Researcher: The target is the ribonuclease VapC from Phyllobacteriaceae. What is the site like?

Modeller: It spans helices and neighbouring loops, mixing hydrophobic side chains with polar and charged ones. All structures and binding changes here are computed predictions, not measurements.

Researcher: The target sequence is: MSGYLLDTSILSAFAPGRPALAKDVANWIVAQGEKQTLFIPVIAITEIEKGIRKLDRAGAKNRADSLTVWLNDTIEGFADQILAVNADIARRAGRMEEAVSAKGKNPGLADILIAATAVANGLTVVTANVRHFEALDVWCWNILQDPPSLD

The starting design, a 69-residue minibinder, is: DEGLSPAQIRDKRRNRYFNFILKNLLSQATDWYDESGGDPAARDFLQNIKSLLADYQEKAAARERAYAQ

Structure prediction before any mutation:
Amino acid sequence: MSGYLLDTSILSAFAPGRPALAKDVANWIVAQGEKQTLFIPVIAITEIEKGIRKLDRAGAKNRADSLTVWLNDTIEGFADQILAVNADIARRAGRMEEAVSAKGKNPGLADILIAATAVANGLTVVTANVRHFEALDVWCWNILQDPPSLD
Amino acid sequence: DEGLSPAQIRDKRRNRYFNFILKNLLSQATDWYDESGGDPAARDFLQNIKSLLADYQEKAAARERAYAQ
Repeated sequence: MSGYLLDTSILSAFAPGRPALAKDVANWIVAQGEKQTLFIPVIAITEIEKGIRKLDRAGAKNRADSLTVWLNDTIEGFADQILAVNADIARRAGRMEEAVSAKGKNPGLADILIAATAVANGLTVVTANVRHFEALDVWCWNILQDPPSLD
Repeated sequence: DEGLSPAQIRDKRRNRYFNFILKNLLSQATDWYDESGGDPAARDFLQNIKSLLADYQEKAAARERAYAQ
């Protein structure tokens, strides 16, 4: 059974106040959640917290508070399916960053760490931004643009 | 996690994750339905999420009965 690593773009699509997911995407998320094959990289928590702090600084305090509650629920709900960056993953990320730089590409460190996490754990990256991963040697899938069929 | 078997730990994690996901999706579906004034697509999405929640609750109860045996 293959597993899936949800990047920040997909994970944040579950946040309150976001547009509703397509029916087939919602069905897939629940089906994979029942199988416990959905993971999130710890870096996605970093990126979401950064976004919450920006909203709070900008004066959008009610929105920031709502997202904080949601992020706390997300951390509790995923529990051990939140994947940390250990030394092996960090070394993979360093190798990936050097390789993409040699190709003239410049993806952000967060995307590189997500890709390295996925490779180390044998996971497919599910993202709205496949272009961010195109130079990284990782399987990825834009479920929002290319939703699955559960029939 | 105190004194739980591996199967019970996996089930506890599944229940927590599933409850979080379904509650969030139900909230999204409800907001869309209310804000759209009952749009048929929003209604269909809301009914889909309610059906997924009911199916999950039945499966969770069945697993709890199996553990009690």

The first candidate changes Leu25 to Asp in the binder's first helix. What happens?

Modeller: The starting design has no reliable placement on the target, so Leu25 has no contacts to describe. Predicted binding is weaker. The candidate's placement is also uncertain, leaving the loss unexplained. The start remains the reference, the best design so far, on which each candidate is built.

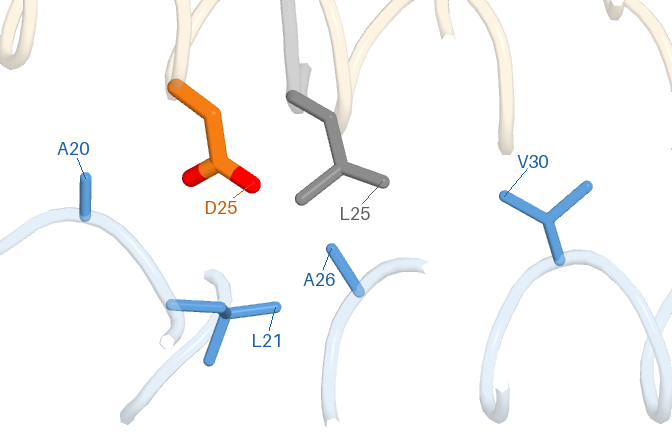
Leu25 to Asp, with the old side chain gray, the new one orange, and target Ala20, Leu21, Ala26 and Val30 blue. These views use one predicted model apiece and draw its polar contacts as dashes; some don't hold up in repeat predictions, and the text doesn't count them.

Researcher: What about Arg13 to Ser, in the same helix?

Modeller: Arg13 likewise has no dependable contacts. Predicted binding is about the same, and the binder still lacks a clear position, so the reference stays.

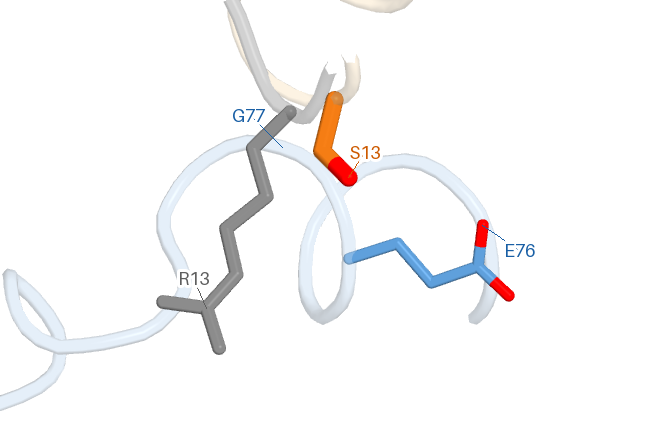
Arg13 to Ser near target Glu76 and Gly77, with the old binder overlaid on the new pose.

Researcher: And Tyr17 to Arg together with Asn24 to Glu?

Modeller: Both lie in the first helix, with no partners that can be assigned. The pair makes predicted binding weaker and is dropped. The pose remains unsettled, and neither mutation can be blamed individually.

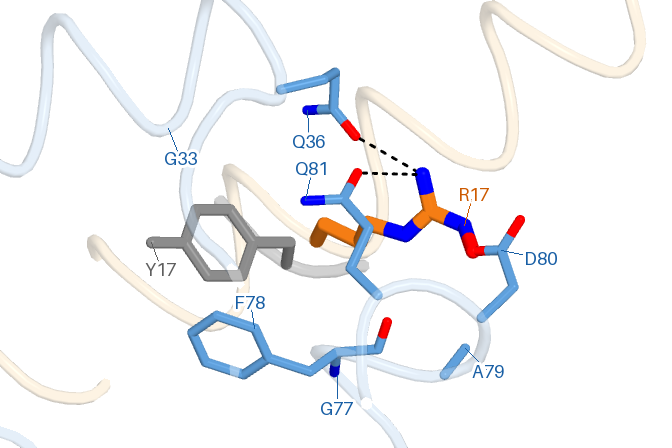
Tyr17 to Arg, with target residues including Gln36, Phe78, Asp80 and Gln81.

Researcher: How does Phe20 to Trp fare?

Modeller: Phe20, also in the first helix, has no trustworthy contacts. Predicted binding is stronger, and this candidate becomes the reference. There is now a defined pose, with Trp20 against target Leu11, Phe14, Trp70, Asp73, Thr74 and Phe78, and hydrogen bonded to Thr74. The larger ring probably anchors the helix by covering this largely hydrophobic patch while offering a hydrogen bond donor that phenylalanine lacks.

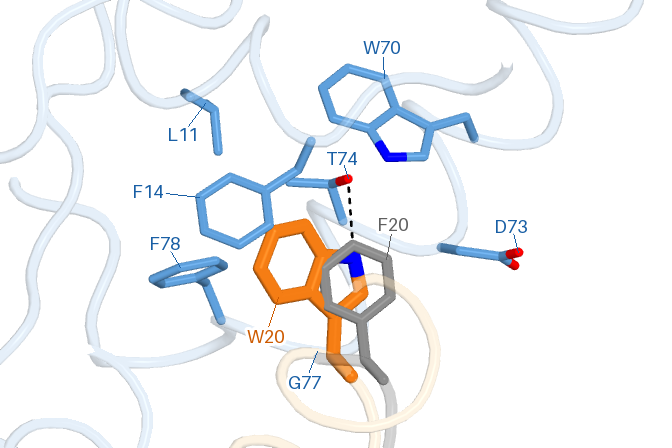
Phe20 to Trp, with target residues including Leu11, Phe14, Trp70, Thr74 and Phe78.

Researcher: In the binder's second helix, what does Ile49 to Val do?

Modeller: Ile49 only grazes target Ala26. Predicted binding hardly moves, and the reference keeps isoleucine. Valine makes no lasting contact, but there was presumably little to lose.

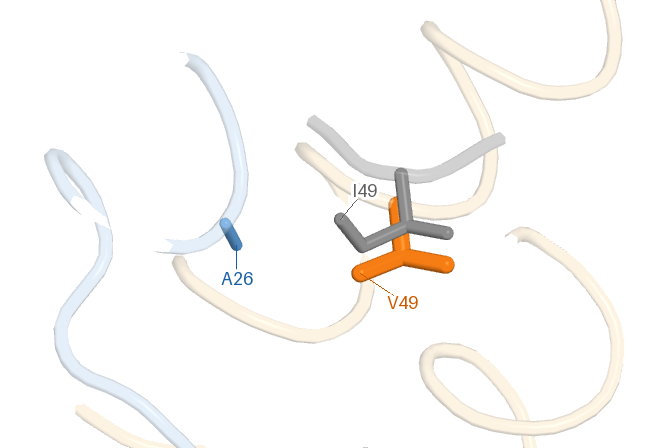
Ile49 to Val, shown with target Ala26.

Researcher: Suppose Arg16 to Lys comes with Leu52 to Val.

Modeller: Arg16, in the first helix, lies against target Glu76 and Gly77, while Leu52, in the second, rests on target Val30. Predicted binding is essentially unchanged, so neither mutation is kept. Lys16 forms a salt bridge with Glu76, and Val52 only brushes Val30. A gain could be offsetting a loss, or both conservative changes could matter little.

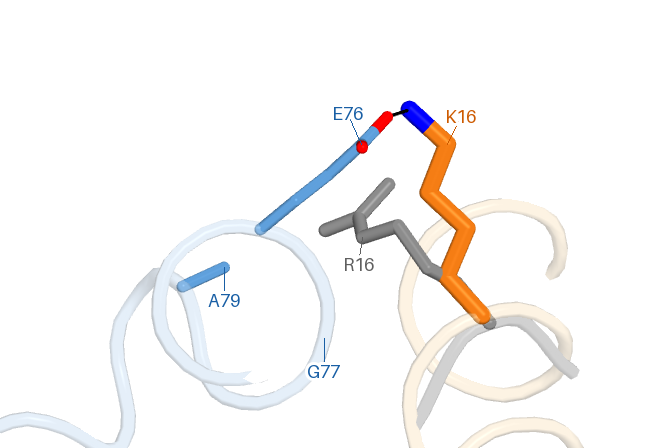
Arg16 to Lys, with target Glu76, Gly77 and Ala79.

Researcher: What comes of Phe18 to Met, in the first helix?

Modeller: Phe18 sits against Val30, Gly33 and Glu34 on a target helix. Predicted binding is far stronger, and Met18 joins Trp20 in the reference. Methionine contacts Gly33 and Glu34. Next door, binder Tyr17 trades a hydrogen bond to the backbone of target Leu38 for bonds to the backbones of Gly33 and Gln36, and shifts its packing from target Phe78 to Gly77. A flexible chain may fit this surface better than a rigid ring, letting its neighbour settle differently.

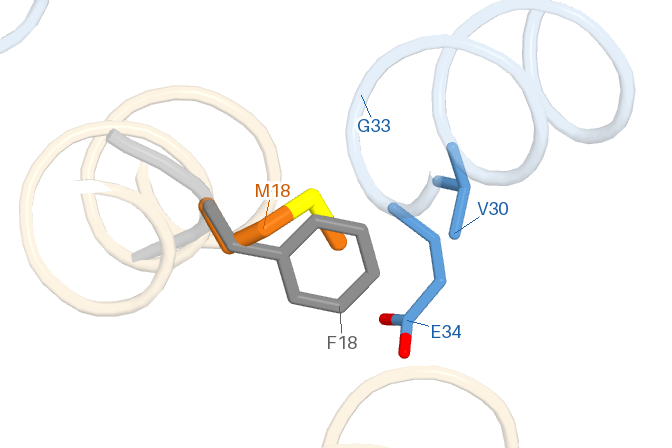
Phe18 to Met, with target Val30, Gly33 and Glu34.

Researcher: And Phe45 to Trp, in the second helix?

Modeller: Phe45 touches target Ala20, Lys23 and Ala26. Here predicted binding is weaker, so phenylalanine stays. Tryptophan keeps Lys23 and Ala26 but loses Ala20. Binder Tyr17 also returns to target Leu38 and Phe78, giving up hydrogen bonds to Gly33, Gln36 and Gln81. The bulkier ring may shift how the whole binder sits.

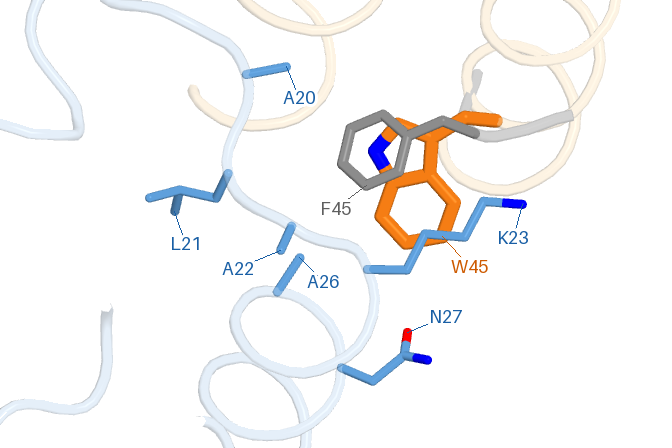
Phe45 to Trp, with target residues including Ala20, Lys23 and Ala26.

Researcher: What is the effect of Leu52 to Asp?

Modeller: Leu52 covers target Val30. This candidate's predicted binding is far weaker, and it is set aside. Asp52 has no stable partner, and binder Asn48 loses its hydrogen bond to target Asn27, although binder Ile21 picks up Val30. Since valine was tolerated in the earlier pair, the likely problem is placing a charge beside a hydrophobic side chain, where shedding water is costly.

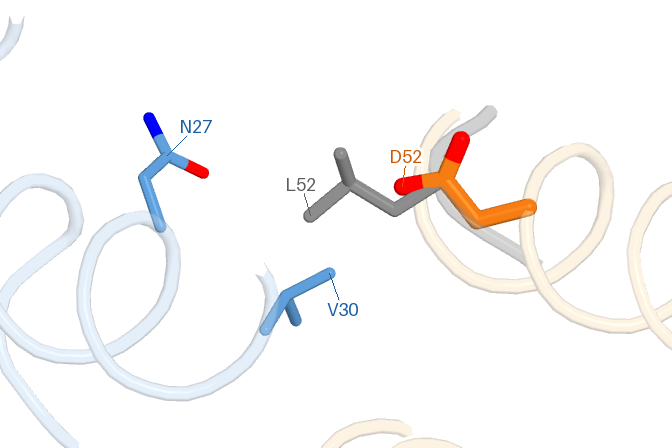
Leu52 to Asp, with target Asn27 and Val30.

Researcher: How about Trp20 to Tyr?

Modeller: Trp20 occupies the patch around target Leu11, Phe14 and Trp70, and bonds to Thr74. Predicted binding stays about level, and the reference retains tryptophan. Tyrosine hydrogen bonds to target Trp70 and Thr74 and lies against Asp73, Thr74, Gly77 and Phe78, no longer reaching Leu11 or Phe14. The added polar contact may compensate, suggesting that either aromatic with a hydrogen bonding group suits this spot.

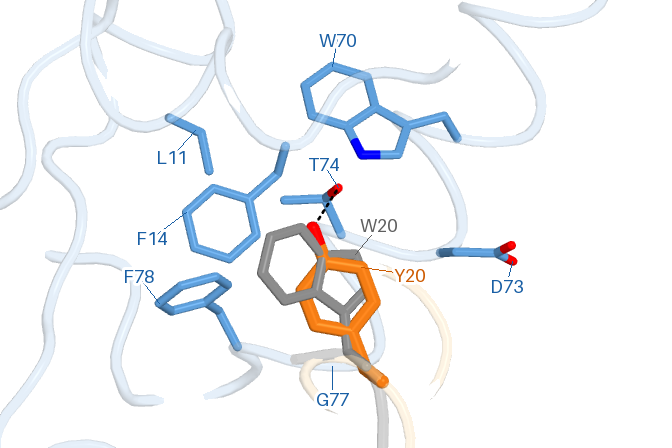
Trp20 to Tyr, with target residues including Leu11, Phe14, Trp70 and Thr74.

Researcher: What does Tyr17 to Arg do alone, on the current reference?

Modeller: Tyr17 hydrogen bonds to target Gln81 and the backbones of Gly33 and Gln36, and also touches Gly77. With arginine, predicted binding is far stronger, and the mutation is carried forward. Arg17 forms a salt bridge with target Asp80 and hydrogen bonds to Gln36, Gln81 and the Phe78 backbone. Its positive, donor-rich tip seems well matched to this acidic and polar loop region. Elsewhere, binder Ile21 and Lys59 gain contacts with target Val30 and Glu34 respectively, while binder Arg10 loses a backbone hydrogen bond to target Gln36.

The earlier candidate containing Arg17 also carried Glu24 and lacked Trp20 and Met18. Either difference could account for its weaker predicted binding.

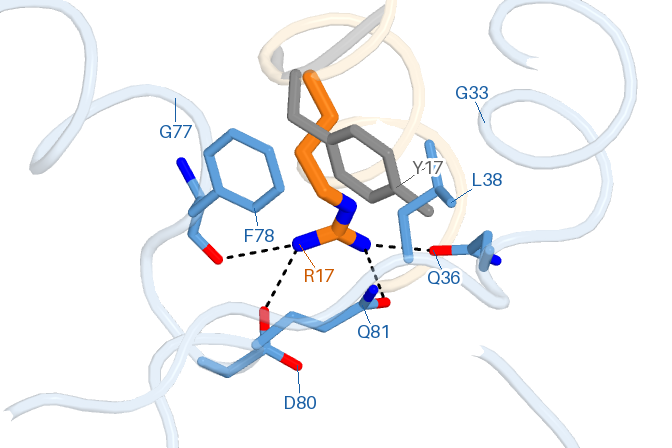
Tyr17 to Arg, with target residues including Gly33, Gln36, Phe78, Asp80 and Gln81.

Researcher: And Arg13 to Phe, one helical turn away?

Modeller: Arg13 now makes a salt bridge with target Asp80. There is little change in predicted binding, so arginine remains. Phenylalanine leans on target Ala79 and Asp80. That packing may replace the salt bridge, or the bridge may contribute little.

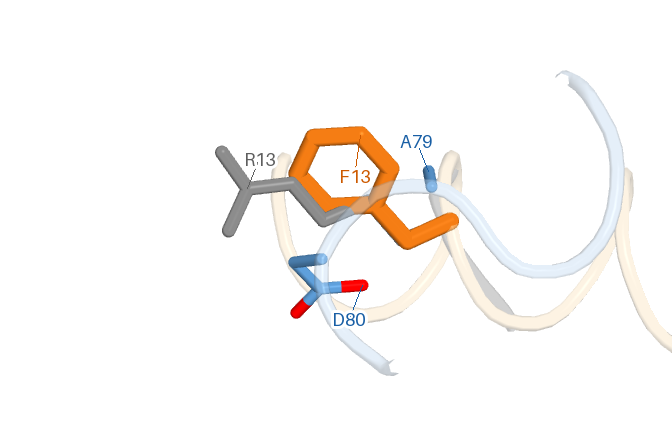
Arg13 to Phe, with target Ala79 and Asp80.

Researcher: What happens with Phe45 to Tyr plus Leu53 to Gln, both in the second helix?

Modeller: In this reference Phe45 meets target Ala20, Leu21, Lys23 and Ala26, while Leu53 has no persistent target contact. Predicted binding is stronger, and both mutations enter the reference. Tyr45 preserves that packing and adds a hydrogen bond to the Leu21 backbone; Gln53 stays off the target. Binder Gln28 gains contact with target Arg18, while binder Ile21 and Trp32 lose target Val30 and Ala20 respectively. A hydroxyl without tryptophan's bulk is a plausible explanation, but no candidate separates the two mutations.

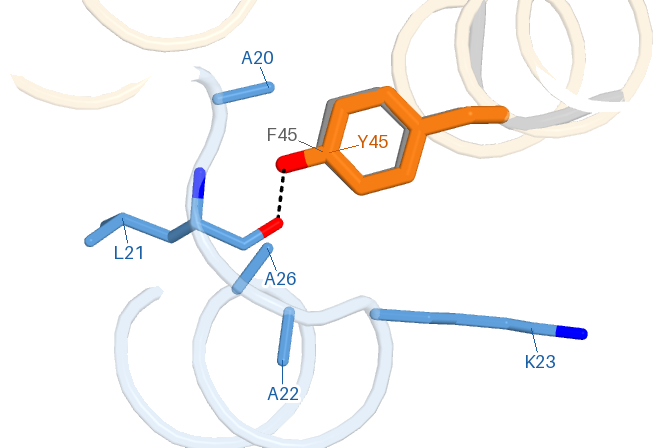
Phe45 to Tyr, with target Ala20, Leu21, Ala22, Lys23 and Ala26.

Researcher: How does Asp34 to Asn compare?

Modeller: Asp34, in the first helix, has no regular partner on the target. Predicted binding is much the same, and the reference stands. Asparagine finds no partner either, so the charge probably matters little to the interface.

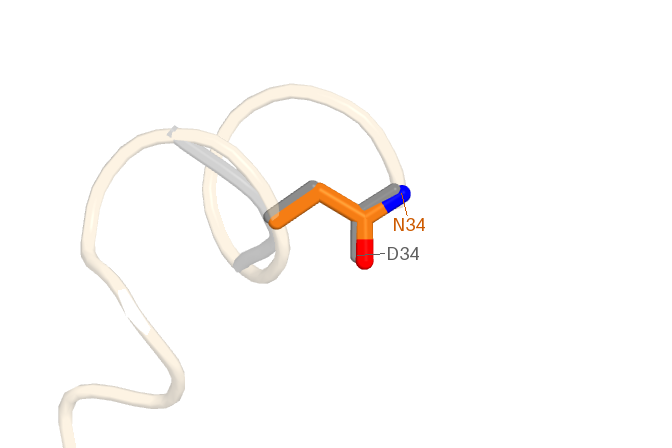
Asp34 to Asn, with no target residue near enough to draw.

Researcher: What about Leu25 to Trp?

Modeller: Leu25 now nestles against target Phe14 and Ala26. The mutation leaves predicted binding far weaker and is not kept. Tryptophan retains both contacts and adds target Leu21, and binder Gln28 gains a hydrogen bond to the backbone of target Ala15. These contacts do not explain the loss, though the large ring might crowd the interface.

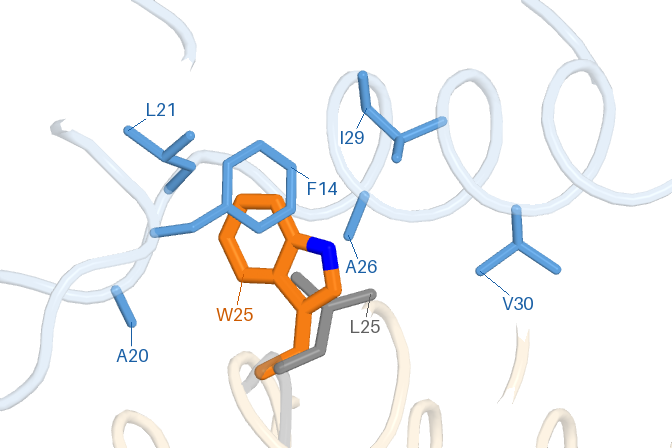
Leu25 to Trp, with target residues including Phe14, Leu21 and Ala26.

Researcher: And Met18 to Ser?

Modeller: Met18 at this point spans target Val30, Gly33 and Glu34. Predicted binding is weaker, so methionine stays. Serine only skims Gly33 and Glu34, while binder Ile21 takes up contact with Val30. Serine is probably too short to fill the space, whereas phenylalanine may be too rigid or broad.

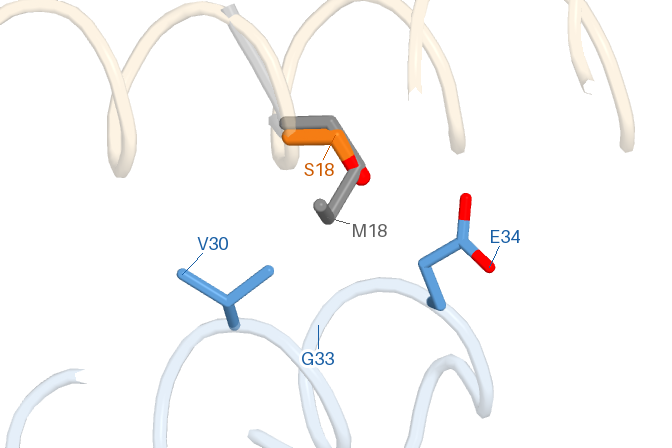
Met18 to Ser, with target Val30, Gly33 and Glu34.

Researcher: Which design ranks best overall?

Modeller: The one combining Tyr17 to Arg, Phe18 to Met, Phe20 to Trp, Phe45 to Tyr and Leu53 to Gln. Its predicted binding is far stronger than the start's, and its interface is modelled with confidence. Its sequence is: DEGLSPAQIRDKRRNRRMNWILKNLLSQATDWYDESGGDPAARDYLQNIKSLQADYQEKAAARERAYAQ

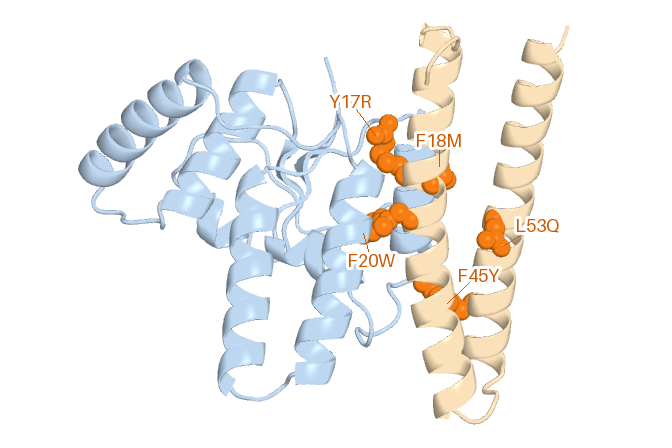
The whole final complex, with the target pale blue, the binder pale orange, and side chains that differ from the start as orange spheres.

Researcher: So what does this target want from a binder?

Modeller: On the binder's first helix, the predictions favor an aromatic that can hydrogen bond at position 20, tryptophan or tyrosine, facing target Trp70 and Thr74. They favor flexible methionine at 18, against target Gly33 and Glu34, and, with Trp20 and Met18 present, arginine at 17, reaching target Gln36, Asp80 and Gln81. At 25, leucine is preferred to aspartate or tryptophan.

On the second helix, they favor a hydrophobic side chain at 52, over target Val30, and a single aromatic ring at 45, with tyrosine supported only alongside Gln53. Binder positions 13, 16, 34 and 49 tolerate the mutations tried. The changes to avoid are aspartate at 25 or 52, tryptophan at 25 or 45, and either phenylalanine or a side chain as small as serine at 18.